Researcher: The target is bacterial holo-[acyl-carrier-protein] synthase: MVGIDIVDISRIGDVVKKYGDKFLSRVFTQQELEYAGKKRRMYESLAGRFAAKEAFIKAYGKRVGWREIEIIQRGGKPSIQCRGRLYEDVSISHERAYAVAVVMIGKGE
The starting design is a 69-residue minibinder: ESRRARHERVFRFLVREGRRFYRANGGRASRRQILLHLLLALGEAEDVDDDLMDFFVESFDEIVALVRQ

Structure prediction before any mutation:
Amino acid sequence: MVGIDIVDISRIGDVVKKYGDKFLSRVFTQQELEYAGKKRRMYESLAGRFAAKEAFIKAYGKRVGWREIEIIQRGGKPSIQCRGRLYEDVSISHERAYAVAVVMIGKGE
Amino acid sequence: ESRRARHERVFRFLVREGRRFYRANGGRASRRQILLHLLLALGEAEDVDDDLMDFFVESFDEIVALVRQ
């Protein structure tokens, strides 16, 4: 199954400015927030992770919460950890206004 | 206003506003677009505390399903 999503970075920024931790703590894991907080372009990083979570939800096909989906960065390559499994077929890109993510979940996984 | 009554009133608001938004976008708004719109609209209409945010997050999938009907 393949999932794709695209996120307007400014819209993520608007929500974060309005709600702060009320939004962030309910969508992102602590590790994801710590990683994004180290980035010069924090909203871009958050938007990319959010797009990846939404793309995963589309590919997964089962009910799952945002915090159950954790984007893990190893050597510049993203992976997703969800419910004790690691999914490595993940790509995140961004251009100034948008972040996009693609997730592929193989059969039998 | 009781917690239950507040949640029911806000739920009705979110479905109504979500349907208005969805129709204004030609029935093409993504789950993500609905989410971000509703969070911003709710913040204009209510003082959103932790209880209301928890309620929103817990209800969001149901809200989206009703919006898209």
How does it sit?

Modeller: All structures and binding outcomes here come from computation, not measurement. The binder uses its second and third helices. On helix 2, Leu35, Leu36, Leu39 and Leu40 cover a largely hydrophobic target surface that includes Val15, Tyr19, Phe23, Phe50 and Trp66, while Arg31 and Arg32 pair with the target's Glu54 and Asp5. On helix 3, Asp50 and Asp54 flank the target's Arg26, and Val57 lies against Arg26 and Trp66.

Researcher: With that as the parent, what does R32F+L35R do?

Modeller: It scores far below the parent. The mutant cannot be placed reliably, so its contacts are unknown. It removes a salt-bridging side chain and puts a charge where leucine met the target's Phe50 and Trp66; either could be responsible.

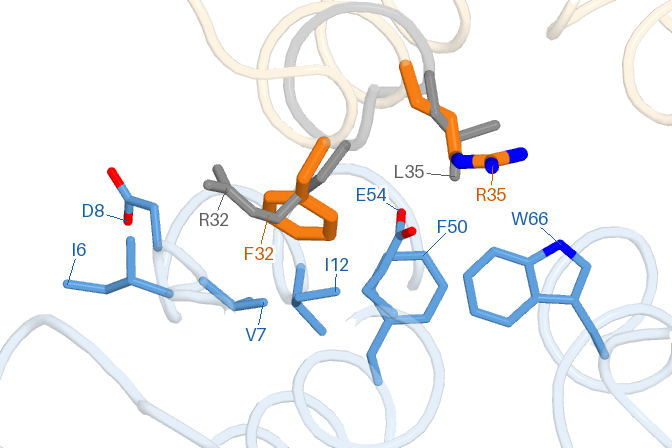
R32F+L35R near target Ile6, Phe50 and Trp66, with old side chains gray, new ones orange and target residues blue. In every panel, a dashed line is a polar contact in that particular model; only those that persist from model to model count as bonds in the text.

Researcher: And E8R+V57F?

Modeller: This pair is predicted to boost binding and becomes the parent. Position 8, on helix 1, has no lasting target contact before or after. Phe57 keeps valine's partners and also reaches the target's Phe23 and Val27. Fuller hydrophobic contact is a plausible cause, though the changes are not separated.

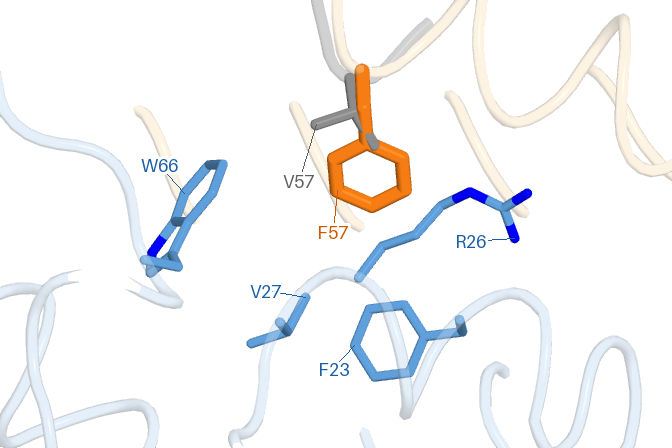
V57F with target Phe23, Arg26, Val27 and Trp66.

Researcher: What about L35W+D54Y?

Modeller: The modelled interaction gets much weaker. Trp35 gains the target's Phe23 but loses Trp66, and Tyr54 rests against Arg26 without the former salt bridge. Bulk, lost charge or both may be to blame.

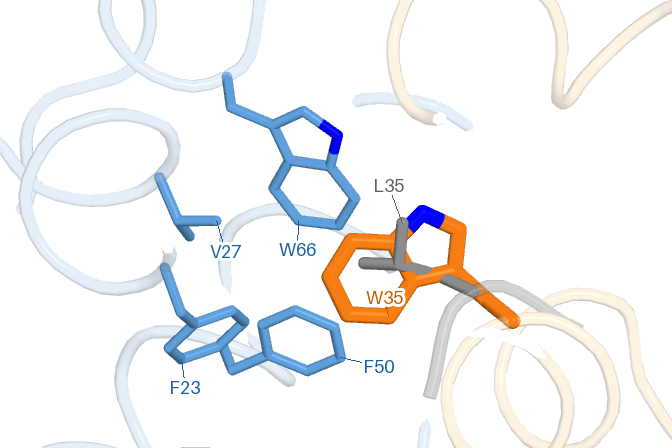
L35W with target Phe23, Val27, Phe50 and Trp66.

Researcher: M53D, on helix 3?

Modeller: It underperforms in silico. Methionine lies along the target's Tyr19, Lys22 and Arg26, whereas aspartate no longer reaches Arg26. Despite the positive charges nearby, this site seems to suit a long nonpolar chain.

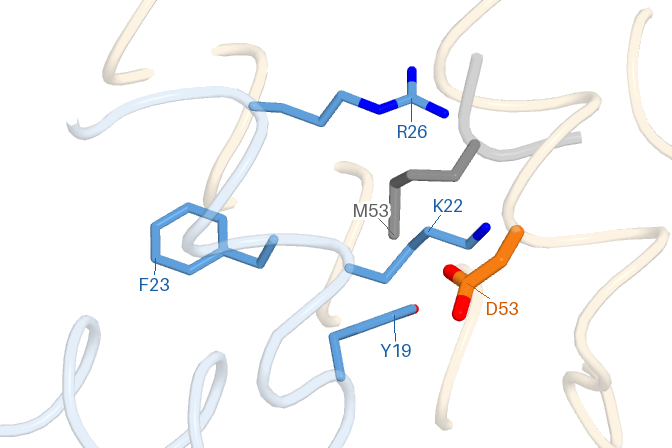
M53D with target Tyr19, Lys22, Phe23 and Arg26.

Researcher: How does L40F fare?

Modeller: It is predicted to diminish binding. The ring keeps leucine's contacts with the target's Asp14 and Val15 and adds Lys18, so the contacts don't explain the drop.

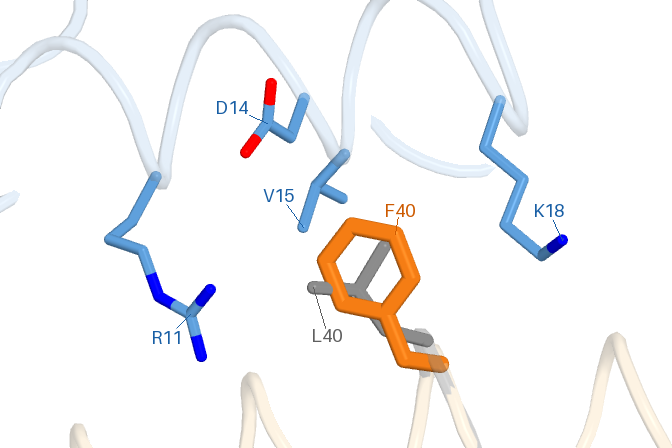
L40F with target Arg11, Asp14, Val15 and Lys18.

Researcher: L42Q, further along helix 2?

Modeller: That scores below the parent. Both side chains only graze the target's Tyr19. The binder's Arg31 loses contact with Trp66, but the cause is unclear.

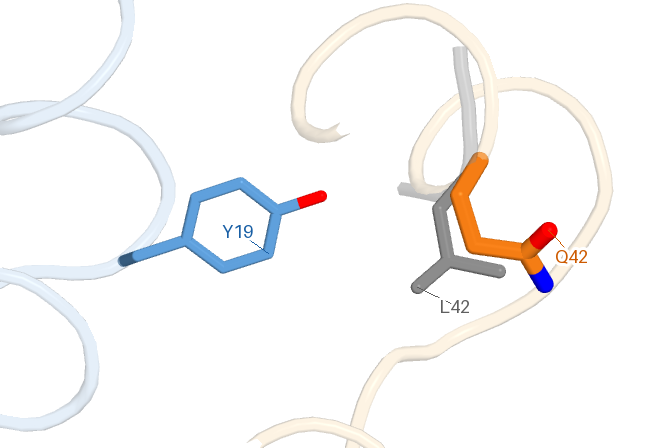
L42Q with target Tyr19.

Researcher: What happens with D54G?

Modeller: The modelled interaction weakens. Glycine cannot form the salt bridge to the target's Arg26, and the binder's Asp50 and Met53 lose that arginine too. The missing charge may matter, and glycine also tends to destabilize helices.

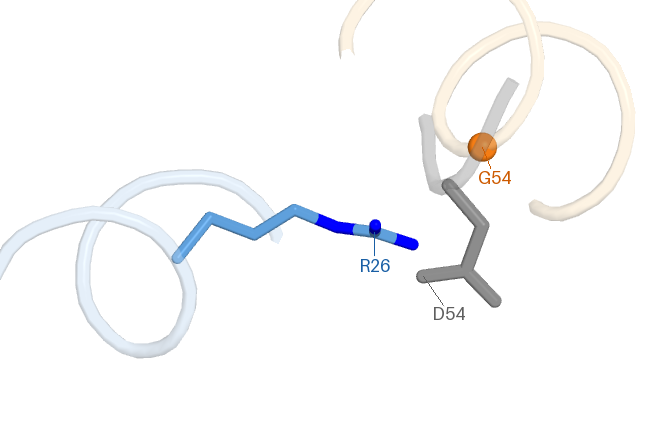
D54G with target Arg26.

Researcher: And D54E?

Modeller: It scores about level with the parent, which stays. Glutamate only brushes the target's Arg26, and Asp50 again loses its bonds there. Those particular bridges therefore look dispensable, provided perhaps that position 54 stays negative.

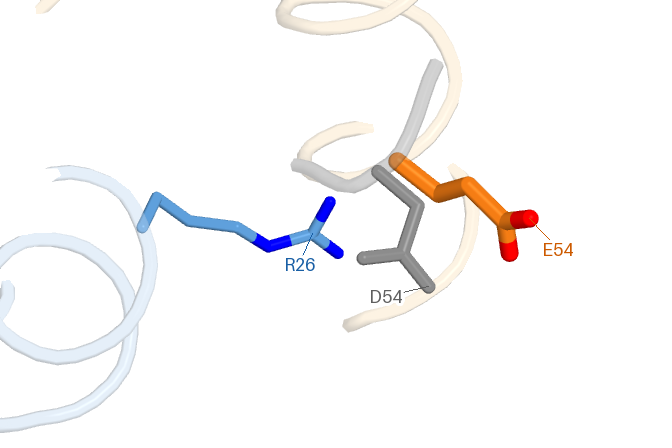
D54E with target Arg26.

Researcher: What does L40I+D49M give?

Modeller: The pair underperforms in silico. Ile40 keeps the target's Val15 but trades Asp14 for Arg11. Loop position 49 hardly reaches Lys22 with either side chain. Neither change can be singled out.

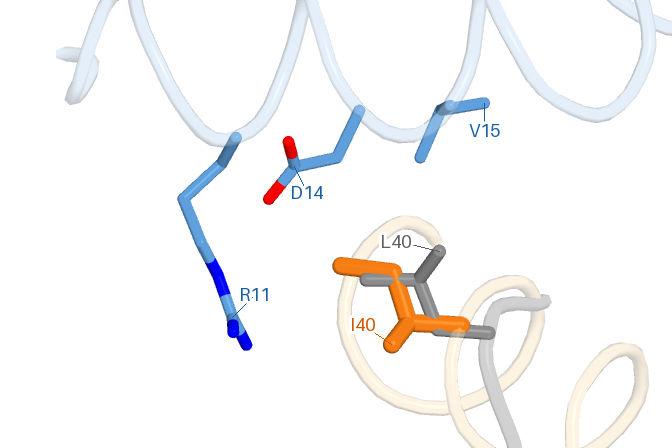
L40I with target Arg11, Asp14 and Val15.

Researcher: F57D?

Modeller: It is predicted to diminish binding sharply. Aspartate gains a salt bridge to the target's Arg26 but gives up Phe23, Val27 and Trp66, and the binder's Arg31 and Phe60 also leave Trp66. An ion pair appears to be a poor substitute for covering this hydrophobic patch.

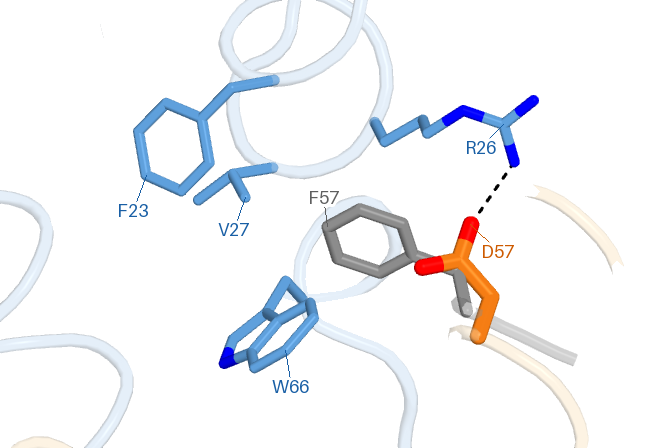
F57D with target Phe23, Arg26, Val27 and Trp66.

Researcher: How about L36R, on helix 2?

Modeller: The mutant scores below the parent. Arginine pairs with the target's Asp14 but sits near the like-charged Arg11, and it loses leucine's contacts with Ile12, Phe23 and Phe50. Repulsion and poorer nonpolar packing probably outweigh the new bridge.

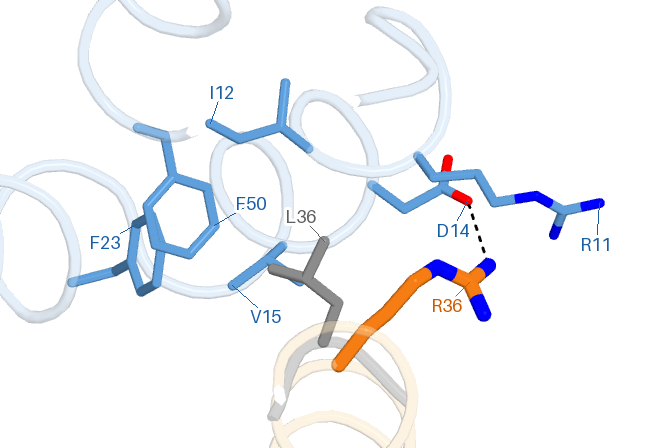
L36R with target Arg11, Ile12, Asp14, Val15, Phe23 and Phe50.

Researcher: What does D54W do?

Modeller: The modelled interaction gets weaker. Tryptophan scarcely meets the target's Arg26, and the binder's Asp50 switches from Arg26 to Lys22. Alongside glycine and glutamate, this suggests that charge matters more than size here.

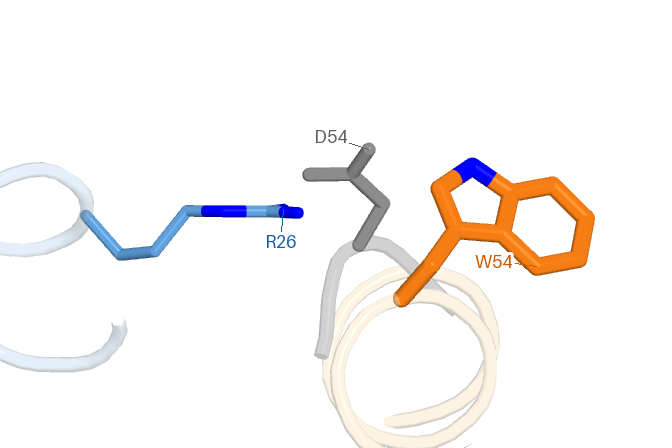
D54W with target Arg26.

Researcher: V48F, in the loop between helices 2 and 3?

Modeller: It underperforms badly in silico. Phenylalanine still touches the target's Tyr19 and lies against Lys22, but the backbone hydrogen bond to Lys22 disappears. The larger ring may push the loop out of place.

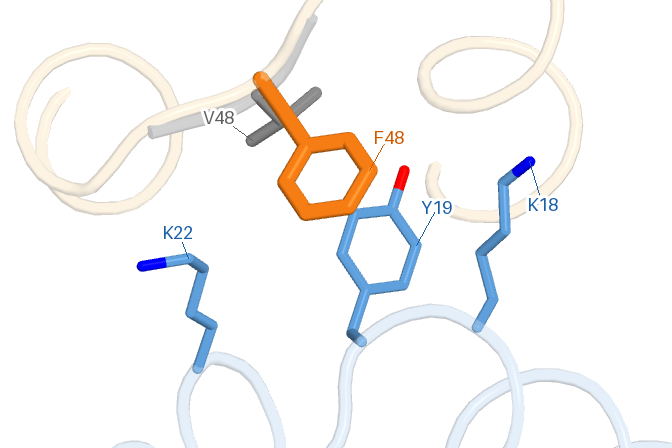
V48F with target Lys18, Tyr19 and Lys22.

Researcher: And R31D+F57Q?

Modeller: Together they score far below the parent. Asp31 makes no stable contact, where arginine leaned on the target's Trp66. Gln57 keeps Arg26 and Trp66 but misses Phe23 and Val27. Both losses could contribute.

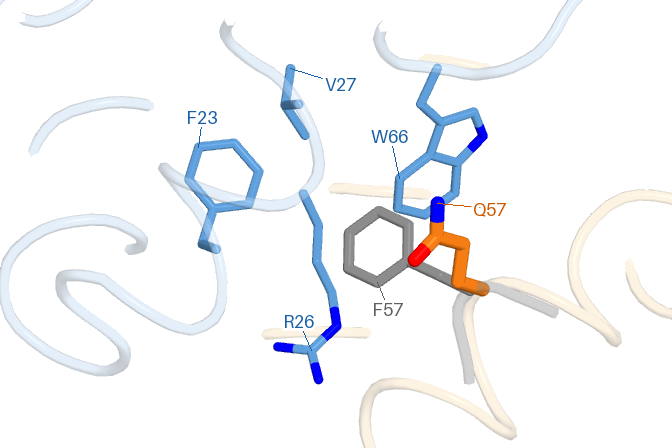
F57Q with target Phe23, Arg26, Val27 and Trp66.

Researcher: What about R32H?

Modeller: It outperforms the parent in silico and replaces it. Histidine turns the salt bridge with the target's Asp5 into a hydrogen bond, keeps the bond to Ile6's backbone and the contacts with Val7 and Phe50, and adds Glu54. A compact polar group may fit beside this strand more easily than arginine.

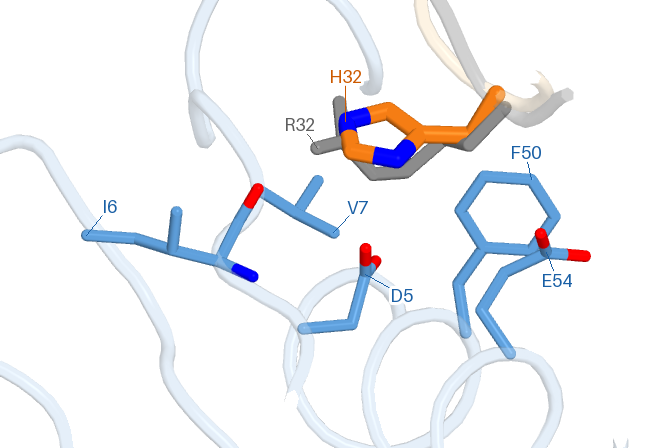
R32H with target Asp5, Ile6, Val7, Phe50 and Glu54.

Researcher: H32N, at the same position?

Modeller: The modelled interaction gets stronger, so this is now the parent. Asparagine retains the hydrogen bonds to the target's Asp5 and Ile6 and still touches Phe50, while dropping Val7 and Glu54. Well-placed hydrogen bonds seem to count for more than contact area here.

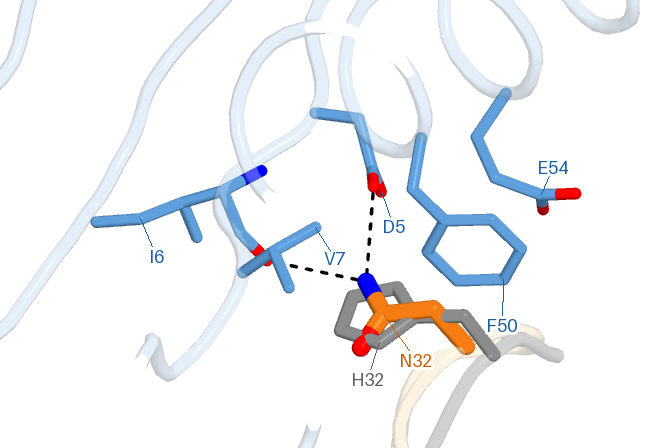
H32N with target Asp5, Ile6, Val7, Phe50 and Glu54.

Researcher: How does F57Y compare?

Modeller: It scores below the parent. Tyrosine holds the target's Arg26 and Trp66 but loses Phe23 and Val27. Its hydroxyl may be unwelcome in that nonpolar recess, shifting the ring.

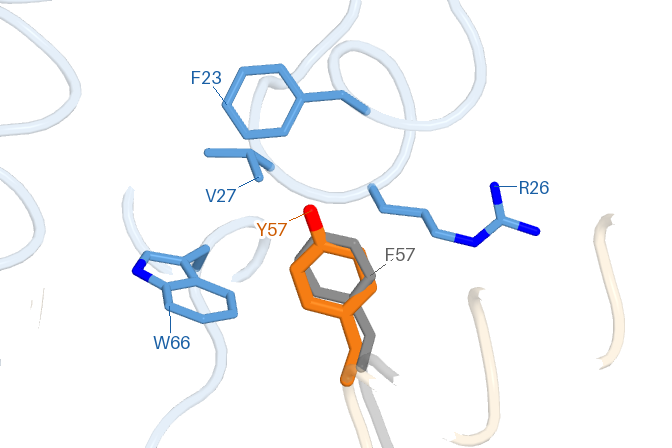
F57Y with target Phe23, Arg26, Val27 and Trp66.

Researcher: And L36G?

Modeller: It is predicted to diminish binding. Glycine only skims the target's Arg11 and Val15 and leaves Ile12 and Phe23 untouched. As with arginine, losing leucine's hydrophobic fit is a likely cause.

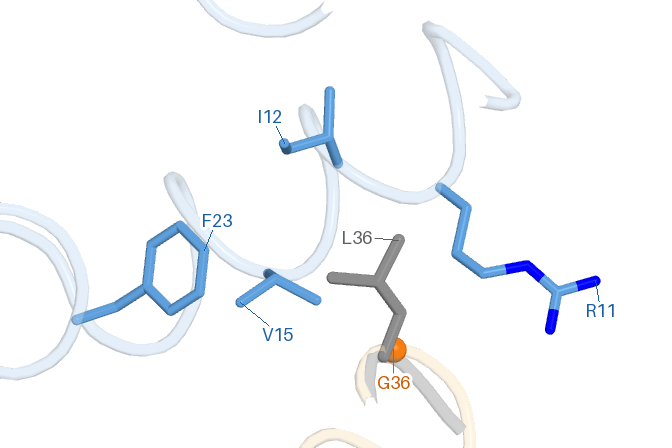
L36G with target Arg11, Ile12, Val15 and Phe23.

Researcher: Which design comes out best overall?

Modeller: The one carrying E8R+R32N+V57F, which scores far above the start and has a confidently predicted interface: ESRRARHRRVFRFLVREGRRFYRANGGRASRNQILLHLLLALGEAEDVDDDLMDFFFESFDEIVALVRQ

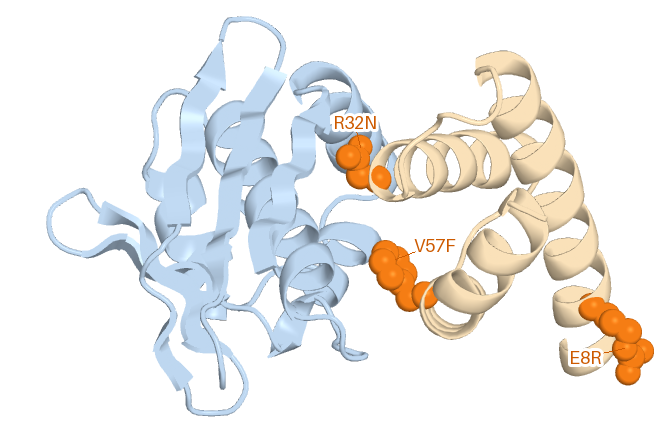
The final complex, with the target pale blue, the binder pale orange and side chains that differ from the start as orange spheres.

Researcher: So what does this target want from a binder?

Modeller: The predictions favor a hydrophobic centre with polar edges. In the binder, that means phenylalanine at 57 against the target's Phe23, Val27 and Trp66, leucine at 36 and 40 around Val15, and methionine at 53 along Tyr19. Leu35 and Leu39 complete that surface, though neither is changed on its own. At the edges, they favor a small, neutral hydrogen-bonding side chain at 32 for the target's Asp5 and Ile6, and an acidic one at 54 near Arg26. They disfavor charges at 36, 53 and 57, even a hydroxyl at 57, glycine at 36 or 54, glutamine at 42, and bulky rings at 40, 48 and 54.